# Designing an antibody against a Hoeflea pentapeptide repeat protein

The binder covers a patch of loops and short strands on a pentapeptide repeat protein from Hoeflea, where aromatic rings lie among acidic, polar and hydrophobic side chains. All structures and binding effects here are computed; none is measured.

Target sequence: MTKLIQASIAAIISLSFSNAAMAACSDPLGPKVDWSGCDKNHAYLTSADLTGADLTGANLYAANLYNADLGGADLRRADLTYANLMDAYLYGADMTDAIWTDGRLCAANSIGVCK

Starting antibody Fv: VH: EVKLEESGGGLVQPGGSMKLSCAASGFEFSRYIMDWVRQSPEKGLEWVAEIWFKSANYAIHYAESVKGRFTVSRDDSKSSVYLQMNSLRAEDTGIYYCSGGLGKYWGQGTLVTVSA VL: QVVLTQSPGIMSASPGEKVTITCSASSSVLMVYWFQQKPGTSPKLWIYSTSNLASGVPARFRGSGSGTSYSLTISRMEAEDAATYYCQQHDRGSTTFGGGTKLEIK

The predicted pose of the binder on its target:
């Protein structure tokens, strides 16, 4: 631990900015939460209210989003490979360039549906 | 209607090489992860390889049993995925399926027999 | 590599019997998919994400489990359910199948 001081100074500055980003990724679920770029691999999000959330570039691999409300969420470039979106509400969600639950790359203008 | 059609199988001697092809139609092939899966009476279904799409830099993963011997590739302009098999062994014998959509779509398979 | 062990390897059931097929993982896995295969045909996706029935799968089928222990259950066996069932797990860059369970009708 103490033997990493020089890399730690750069890492401490990065960790300070990463702490702000990690604080965003540690923010509790809720409407409009900013989880952009966050690692939510396998997250248990059944029936979660993620209305309007920023999930841009989030890792949601194998996340359980059963019955989640993702209305208006920004899912652009999110990885949803193997995620469970059964009964999820997706009206207005932007899934452009997301990797869909069946390994499909969503097309441009994937609003409410992965095209 | 989605179709996946494998070809290129046949009889080959141990140590030999063979290239399998899979032609796809009826879906937006270039946006799907594609897999090769094989089947033998002794081992049942065995995943062989996956290849991702262009925006993921065509990321590739192999089963440990085939690493260094098999090469998967794709040609999005022909809606086709390929499996180059080198240094073939008797245990590589089986029916080879291409699959897409994480098991949503399957071809009929092509038989590869590795026997002296 | 995660090893999936299915049990039993072969079983028979009479019409109307409850059937349970198990899939045990050598280490904890994310989820399990199930495939049905009848002789001379390609596998079909049967259950995805552990518990979700694929389109057209009869409601008598149920998937469950977590961690290292998963099962496929048929509440009442029908003749058409005779097939081989394979479980499968996915982890980034590593996909493995179980050895299969051949289910026969008595």

Residues are numbered sequentially along each chain, not by an antibody convention.

## Round 1

Heavy-chain Phe53 rests on target Ile99 and Leu105, and heavy-chain Ser55 grazes Leu105. Would Phe53 to Asn with Ser55 to Tyr be predicted to bind better or worse than the starting design?

Worse. The variant has no reliable pose. Small, polar asparagine probably covers the hydrophobic patch poorly, though either substitution could be responsible.

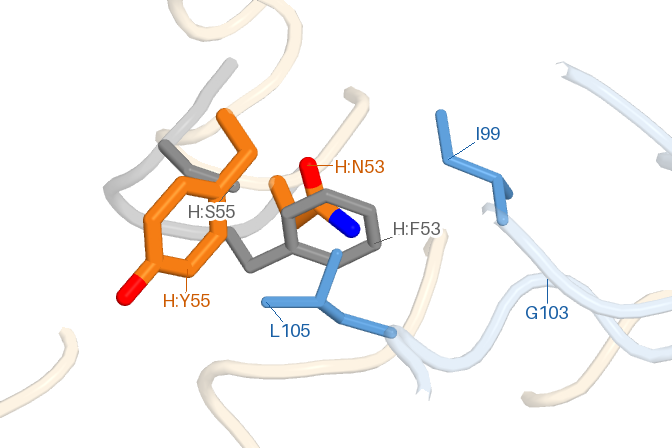
Heavy-chain Phe53 to Asn and Ser55 to Tyr near target Ile99 and Leu105, with old side chains gray, new ones orange and target residues blue. These views use one predicted model apiece and draw its polar contacts as dashes; the text follows the consensus of the predictions, so the two can differ.

## Round 2

Heavy-chain Tyr32 lies against target Arg104. Might Tyr32 to Lys be expected to bind more poorly?

Yes, poorer binding is expected. No clear pose emerges, but an aromatic ring can stack on arginine, whereas lysine would plausibly repel it.

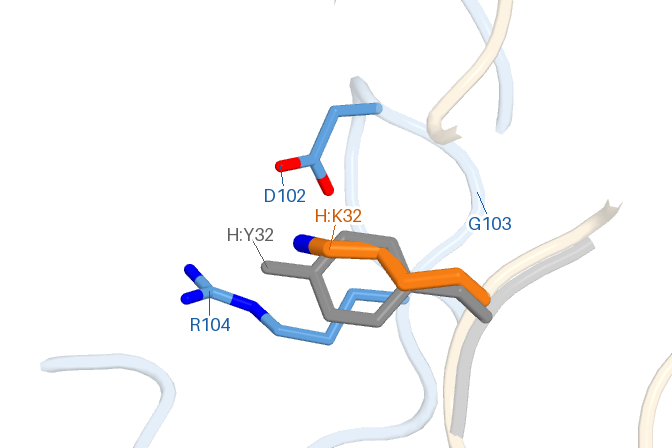
Heavy-chain Tyr32 to Lys near target Asp102 and Arg104, overlaid on the earlier pose.

## Round 3

Light-chain Arg92 hydrogen-bonds to target Asn59, leans on Tyr61 and forms a salt bridge with Asp79. In which direction does Arg92 to Gly push predicted binding?

Downward. The pose becomes uncertain. Glycine offers no side chain, and probably leaves Asp79 without a charged partner.

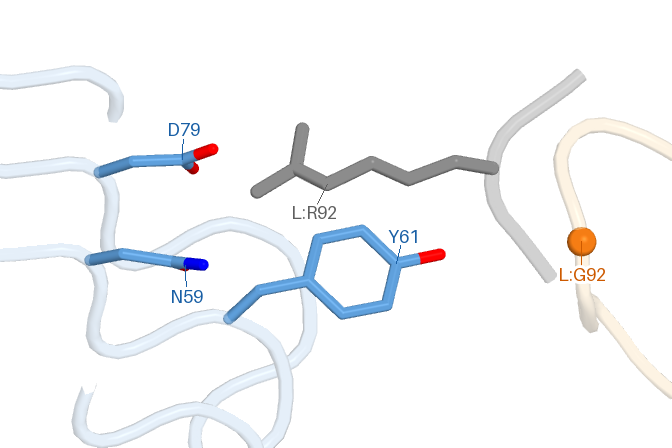
Light-chain Arg92 to Gly near target Asn59, Tyr61 and Asp79, overlaid on the earlier pose.

## Round 4

Light-chain Tyr33 meets target Tyr82, while light-chain Tyr48, in the framework, brushes target Met86. Does predicted binding survive Tyr33 to Asn and Tyr48 to Asn intact?

No, it weakens. The variant cannot be placed reliably. Losing the ring against Tyr82 is a plausible cause, but the two effects cannot be separated.

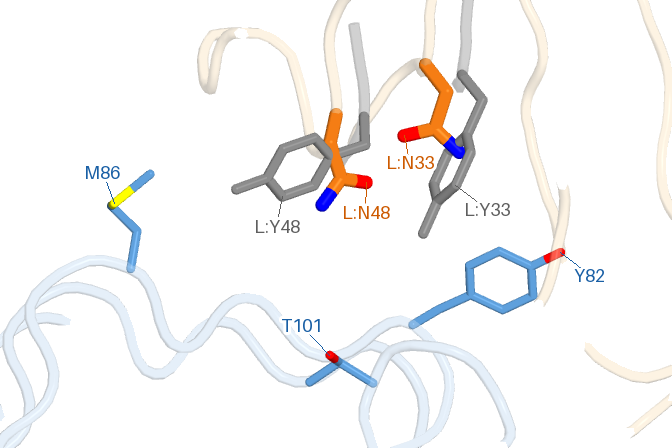
Light-chain Tyr33 to Asn and Tyr48 to Asn near target Tyr82 and Met86.

## Round 5

Heavy-chain Arg31 lies on target Leu105 and hydrogen-bonds to its backbone through both main chain and side chain. Would Arg31 to Ile be predicted to bind better or worse?

Worse. The binding geometry is unresolved. Isoleucine could touch leucine, but lacks arginine's side-chain hydrogen bonding, which may explain the loss.

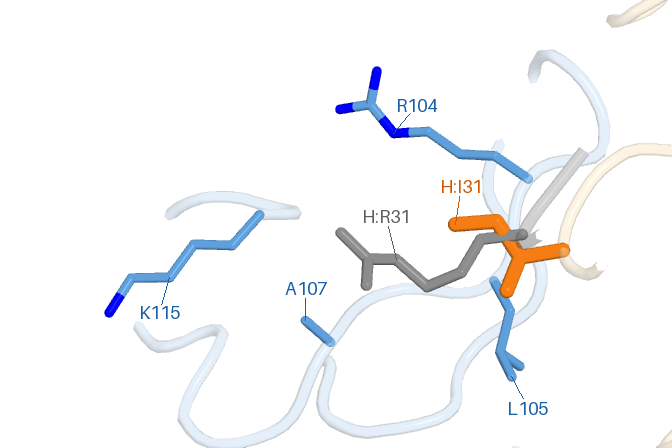
Heavy-chain Arg31 to Ile near target Arg104, Leu105 and Lys115.

## Round 6

Heavy-chain Arg31 bonds to target Leu105, and light-chain Tyr33 touches target Tyr82. Might Arg31 to His with Tyr33 to Pro be expected to bind more poorly?

Yes, it should. No dependable pose results. Histidine may lack the reach, while proline removes an aromatic ring and may distort the backbone.

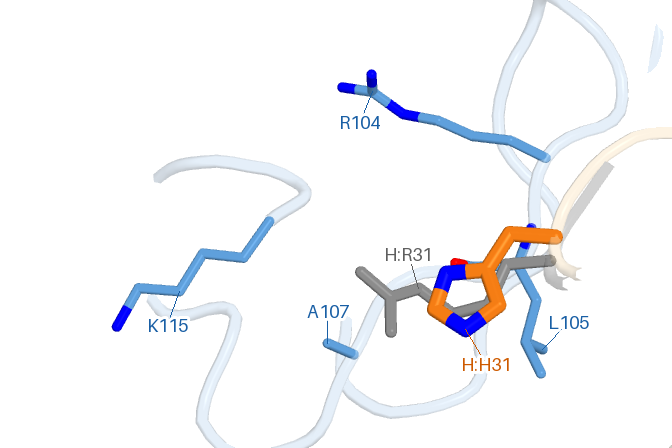
Heavy-chain Arg31 to His near target Leu105 and Lys115.

## Round 7

Heavy-chain Arg31 holds target Leu105, and light-chain Arg92 pairs with target Asp79. Which way do Arg31 to Lys and Arg92 to Gly push predicted binding?

Downward, with the pose in doubt. The glycine already lost alone, so this says little about lysine.

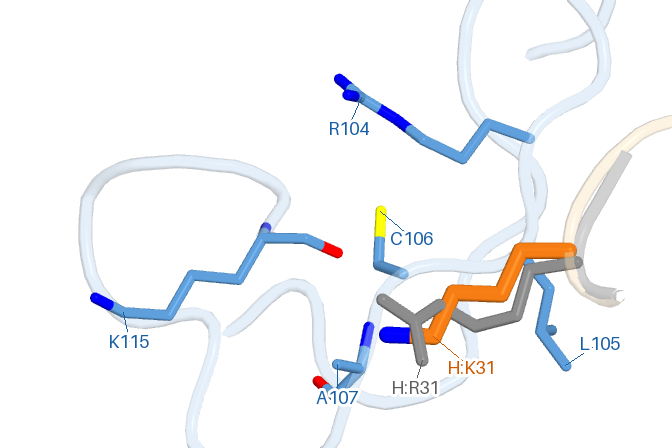
Heavy-chain Arg31 to Lys near target Leu105 and Lys115, overlaid on the earlier pose.

## Round 8

Light-chain Leu30 sits against target His42. Does predicted binding survive Leu30 to Tyr intact?

Yes, and it improves greatly, making this the best design so far. Tyrosine also sits against His42, so the contacts alone do not explain the gain. A side chain with some polar character may suit histidine better than leucine does.

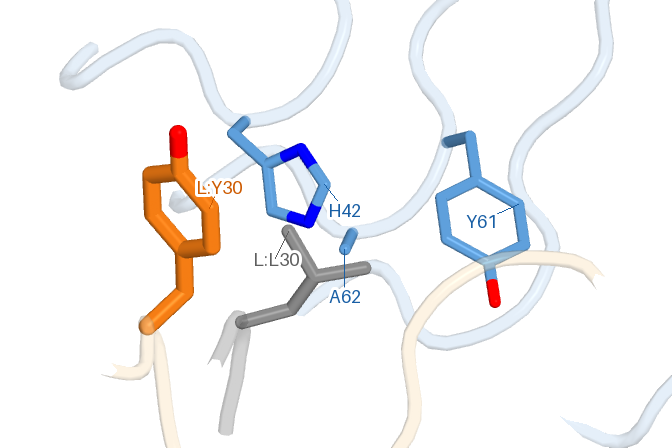
Light-chain Leu30 to Tyr near target His42, Tyr61 and Ala62.

## Round 9

Heavy-chain Tyr32 touches target Arg104, and heavy-chain Ile33 rests on target Gly103, sharing a backbone hydrogen bond. Would Tyr32 to Ile with Ile33 to Phe be predicted to bind better or worse than the best design so far?

Far worse. No convincing pose remains. The ring beside Arg104 is gone, and phenylalanine may crowd the close approach to Gly103.

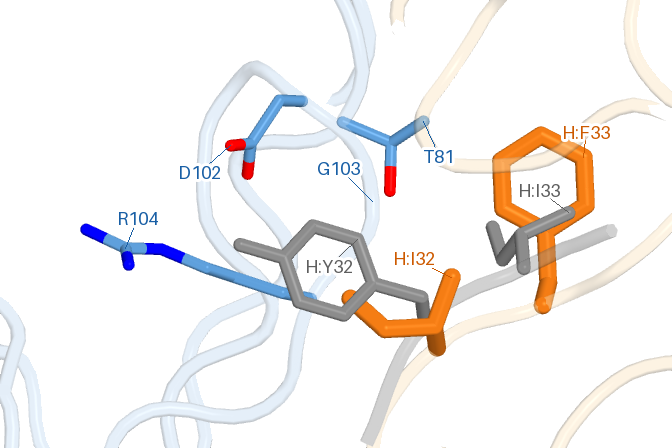
Heavy-chain Tyr32 to Ile and Ile33 to Phe near target Gly103 and Arg104.

## Round 10

Heavy-chain Trp52 covers target Thr81 and Ile99, while light-chain Arg92 contacts target Tyr61 and pairs with Asp79. Might Trp52 to Arg with Arg92 to Ala be expected to bind more poorly?

No; it should bind better, and both substitutions are kept. Arg52 forms a salt bridge with Asp79 and a hydrogen bond with Thr81, while Ala92 makes no lasting contact. The heavy chain apparently takes over the charge pairing that round 3 removed without replacement, though neither substitution is tested alone.

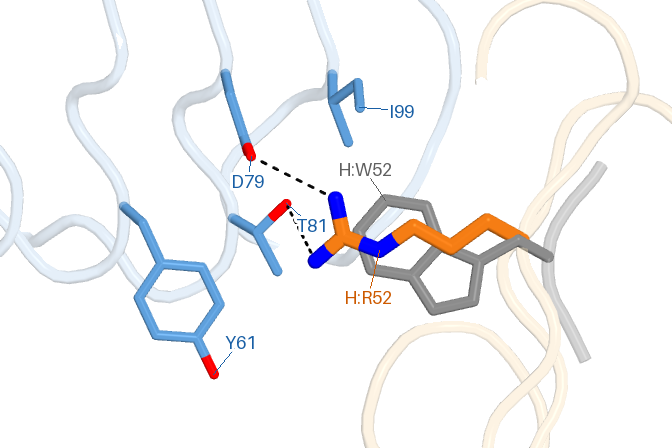
Heavy-chain Trp52 to Arg near target Asp79, Thr81 and Ile99.

## Round 11

Heavy-chain Leu102 nestles among target Thr81, Tyr82, Asp102 and Gly103. In which direction does Leu102 to Tyr push predicted binding?

Sharply downward. The variant finds no trustworthy pose, probably because a long, rigid ring cannot fit this enclosed spot.

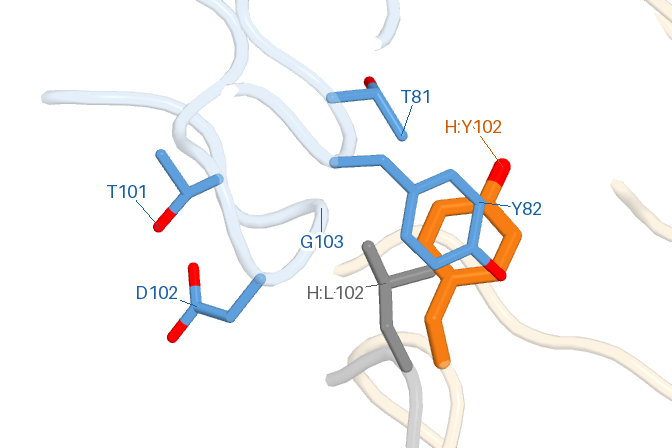
Heavy-chain Leu102 to Tyr near target Thr81, Tyr82, Asp102 and Gly103.

## Round 12

Heavy-chain Phe53 now touches target Ile99, Arg104 and Leu105. Light-chain His90 touches target Tyr82 and has a backbone hydrogen bond with Tyr61. Does predicted binding survive Phe53 to Tyr and His90 to Gln intact?

No, it weakens greatly, and the pose is unclear. The added hydroxyl may suit the hydrophobic patch poorly, or Tyr82 may need the histidine ring beside it.

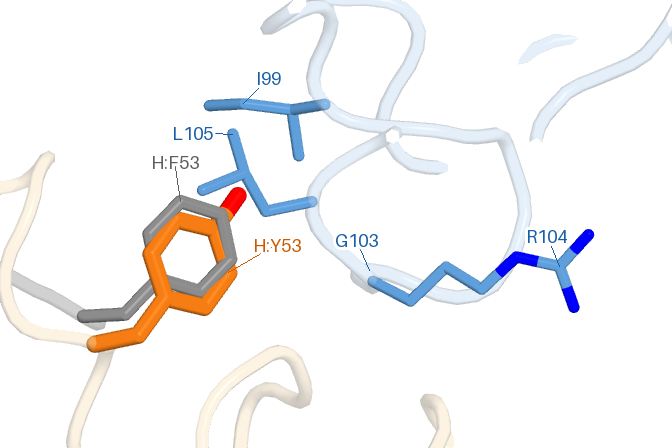
Heavy-chain Phe53 to Tyr near target Ile99, Arg104 and Leu105.

## Round 13

Light-chain Asp91 skims target His42, and light-chain Thr95 has no consistent target contact. Would Asp91 to Val with Thr95 to Ile be predicted to bind better or worse?

Better, and both carry forward. Val91 still only skims His42, and Ile95 brushes target Tyr61 and Tyr82. Heavy-chain Lys104 gains packing against target Asp102. Such light contacts explain little, though the hydrophobic pair may help settle its loop.

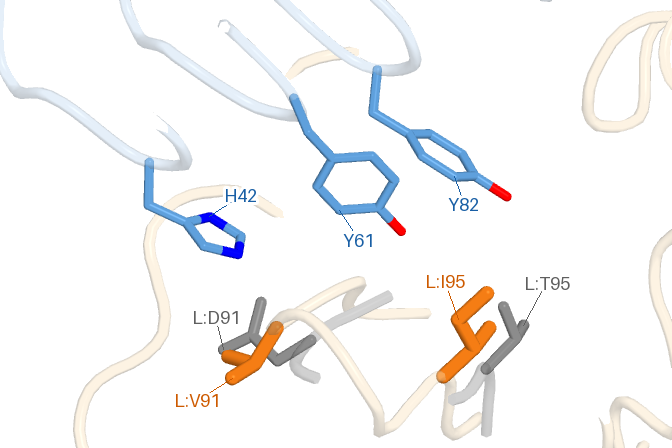
Light-chain Asp91 to Val and Thr95 to Ile near target His42, Tyr61 and Tyr82.

## Round 14

Heavy-chain Phe53 covers target Ile99, Arg104 and Leu105. Light-chain Asn52 hydrogen-bonds to target Asn84 and touches Met86. Might Phe53 to Lys with Asn52 to Leu be expected to bind more poorly?

Yes, far poorer binding is expected. No firm pose is found. Lysine would bring positive charge near Arg104 and leucine cannot make the side-chain hydrogen bond, so either could hurt.

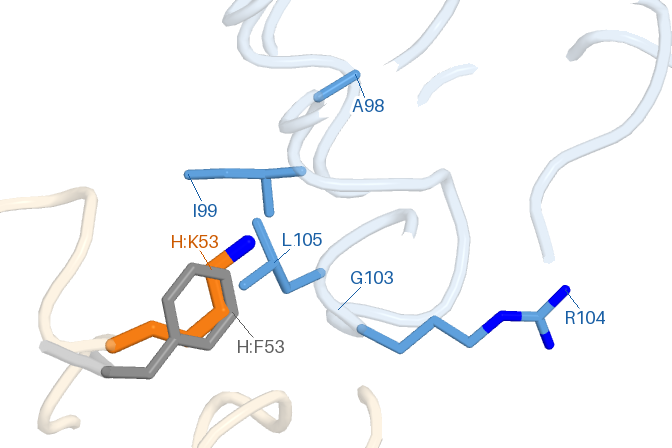
Heavy-chain Phe53 to Lys near target Ile99, Arg104 and Leu105, overlaid on the earlier pose.

## Round 15

Light-chain Ala92 now touches target Tyr61 and has a backbone hydrogen bond with His42. Which way does Ala92 to Ile push predicted binding?

Upward, and the substitution is kept. Isoleucine has the same partners, but its larger hydrophobic surface probably covers Tyr61 more fully.

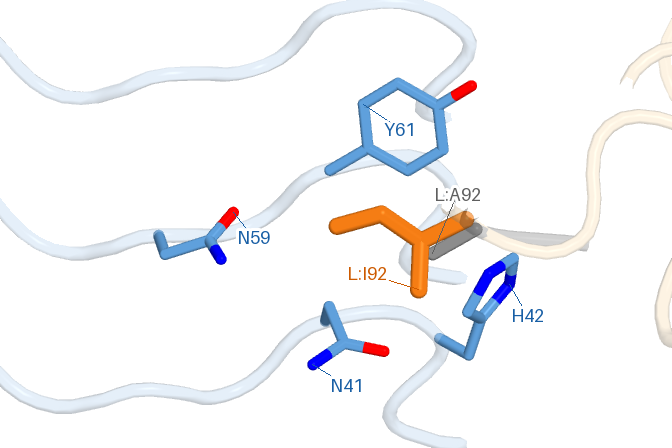
Light-chain Ala92 to Ile near target His42 and Tyr61.

## Round 16

Light-chain Tyr30 rests on target His42. Does predicted binding survive Tyr30 to Asn intact?

Yes, it is about the same, and Tyr30 stays. Asn30 touches His42 and hydrogen-bonds to the backbones of target His42 and Ala62. Light-chain Asn52 and Ile92 each lose a hydrogen bond, so gains and losses may cancel. A ring appears optional here.

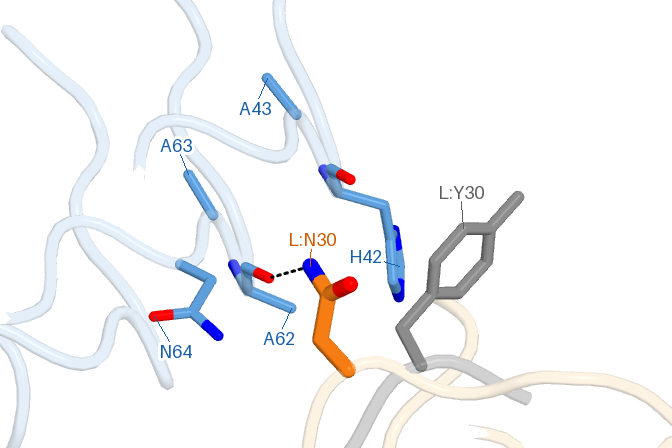
Light-chain Tyr30 to Asn near target His42 and Ala62.

## Round 17

Heavy-chain Phe53 touches target Ile99, Arg104 and Leu105, and light-chain His90 lies against target Tyr61 and Tyr82. Would Phe53 to Tyr with His90 to Val be predicted to bind better or worse?

Far worse. Tyr53 loses contact with Arg104, and Val90 keeps its backbone hydrogen bond with Tyr61 but no longer packs against it. Elsewhere, packing on target Asp102 and Ala62 is lost. As in round 12, both positions change, so the blame cannot be divided.

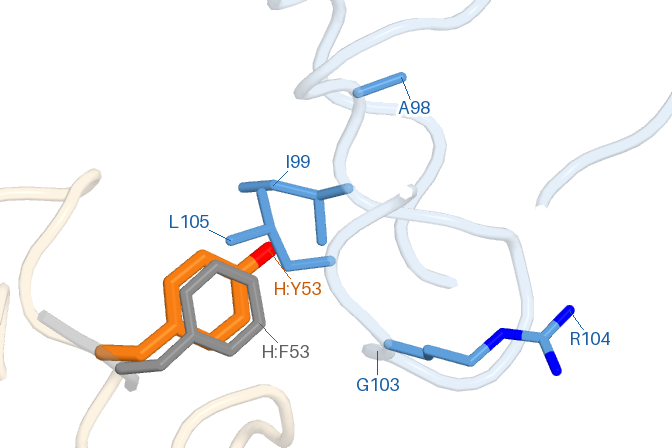
Heavy-chain Phe53 to Tyr near target Ile99, Arg104 and Leu105.

## Round 18

Heavy-chain Arg31 now hydrogen-bonds to the backbones of target Leu105 and Lys115, but lies near the like-charged target Arg104. Might Arg31 to Met be expected to bind more poorly?

Yes, poorer binding is expected. Methionine keeps the main-chain bond and touches Leu105 and Ala107, but loses the side-chain hydrogen bonds. Those seem to outweigh any relief from charge repulsion.

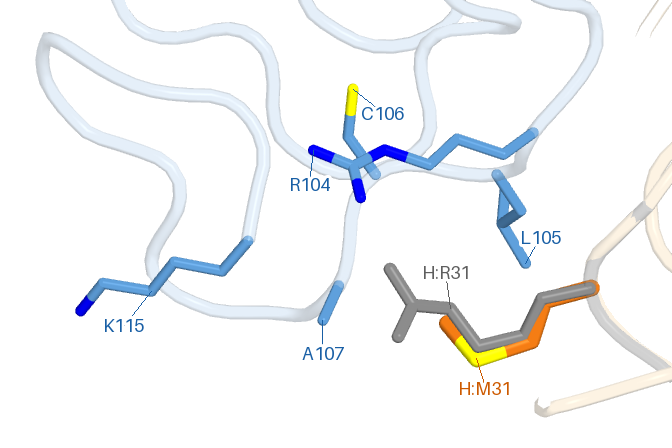
Heavy-chain Arg31 to Met near target Arg104, Leu105, Ala107 and Lys115.

## The final design

The best design overall comes from round 15. It carries heavy-chain Trp52 to Arg and light-chain Leu30 to Tyr, Asp91 to Val, Arg92 to Ile and Thr95 to Ile. Its interface is confidently modelled, and it is predicted to bind far better than the start.

Final sequence: VH: EVKLEESGGGLVQPGGSMKLSCAASGFEFSRYIMDWVRQSPEKGLEWVAEIRFKSANYAIHYAESVKGRFTVSRDDSKSSVYLQMNSLRAEDTGIYYCSGGLGKYWGQGTLVTVSA VL: QVVLTQSPGIMSASPGEKVTITCSASSSVYMVYWFQQKPGTSPKLWIYSTSNLASGVPARFRGSGSGTSYSLTISRMEAEDAATYYCQQHVIGSITFGGGTKLEIK

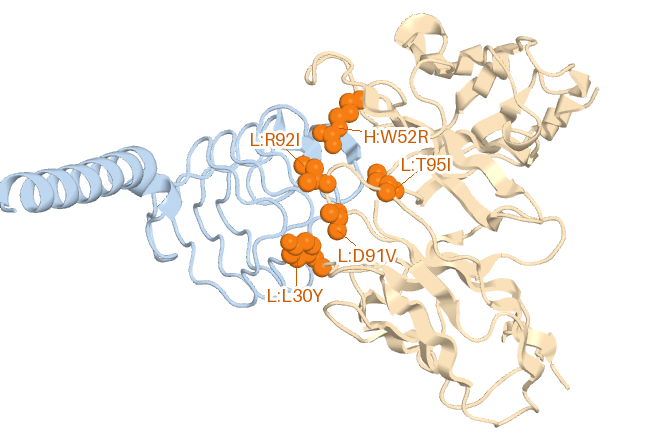
The final complex, with the target pale blue, the binder pale orange and side chains that differ from the start as orange spheres.

## What this target wants

Along target Gly103 to Leu105, the predictions favor heavy-chain Arg31 for hydrogen bonds to backbone, Tyr32 against Arg104, Ile33 over Gly103 and Phe53 on Ile99 and Leu105. Heavy-chain Leu102 fills the neighboring hollow. The target's acids take positive partners: heavy-chain Arg52 for Asp79 and Lys104, never varied, for Asp102.

On the light chain, they favor tyrosine or asparagine at position 30 beside target His42, and isoleucine at 92 against target Tyr61 once Asp79 has another partner. Val91 and Ile95 are favored as a pair. Tyr33 and His90 against target Tyr82, and Asn52 at target Asn84, look worth keeping, though they were only changed alongside other residues.

The predictions argue against leaving target Asp79 unpaired, putting lysine beside target Arg104, forcing a bulky ring into heavy-chain position 102, or trading the hydrogen bonds of heavy-chain Arg31 for hydrophobic contact.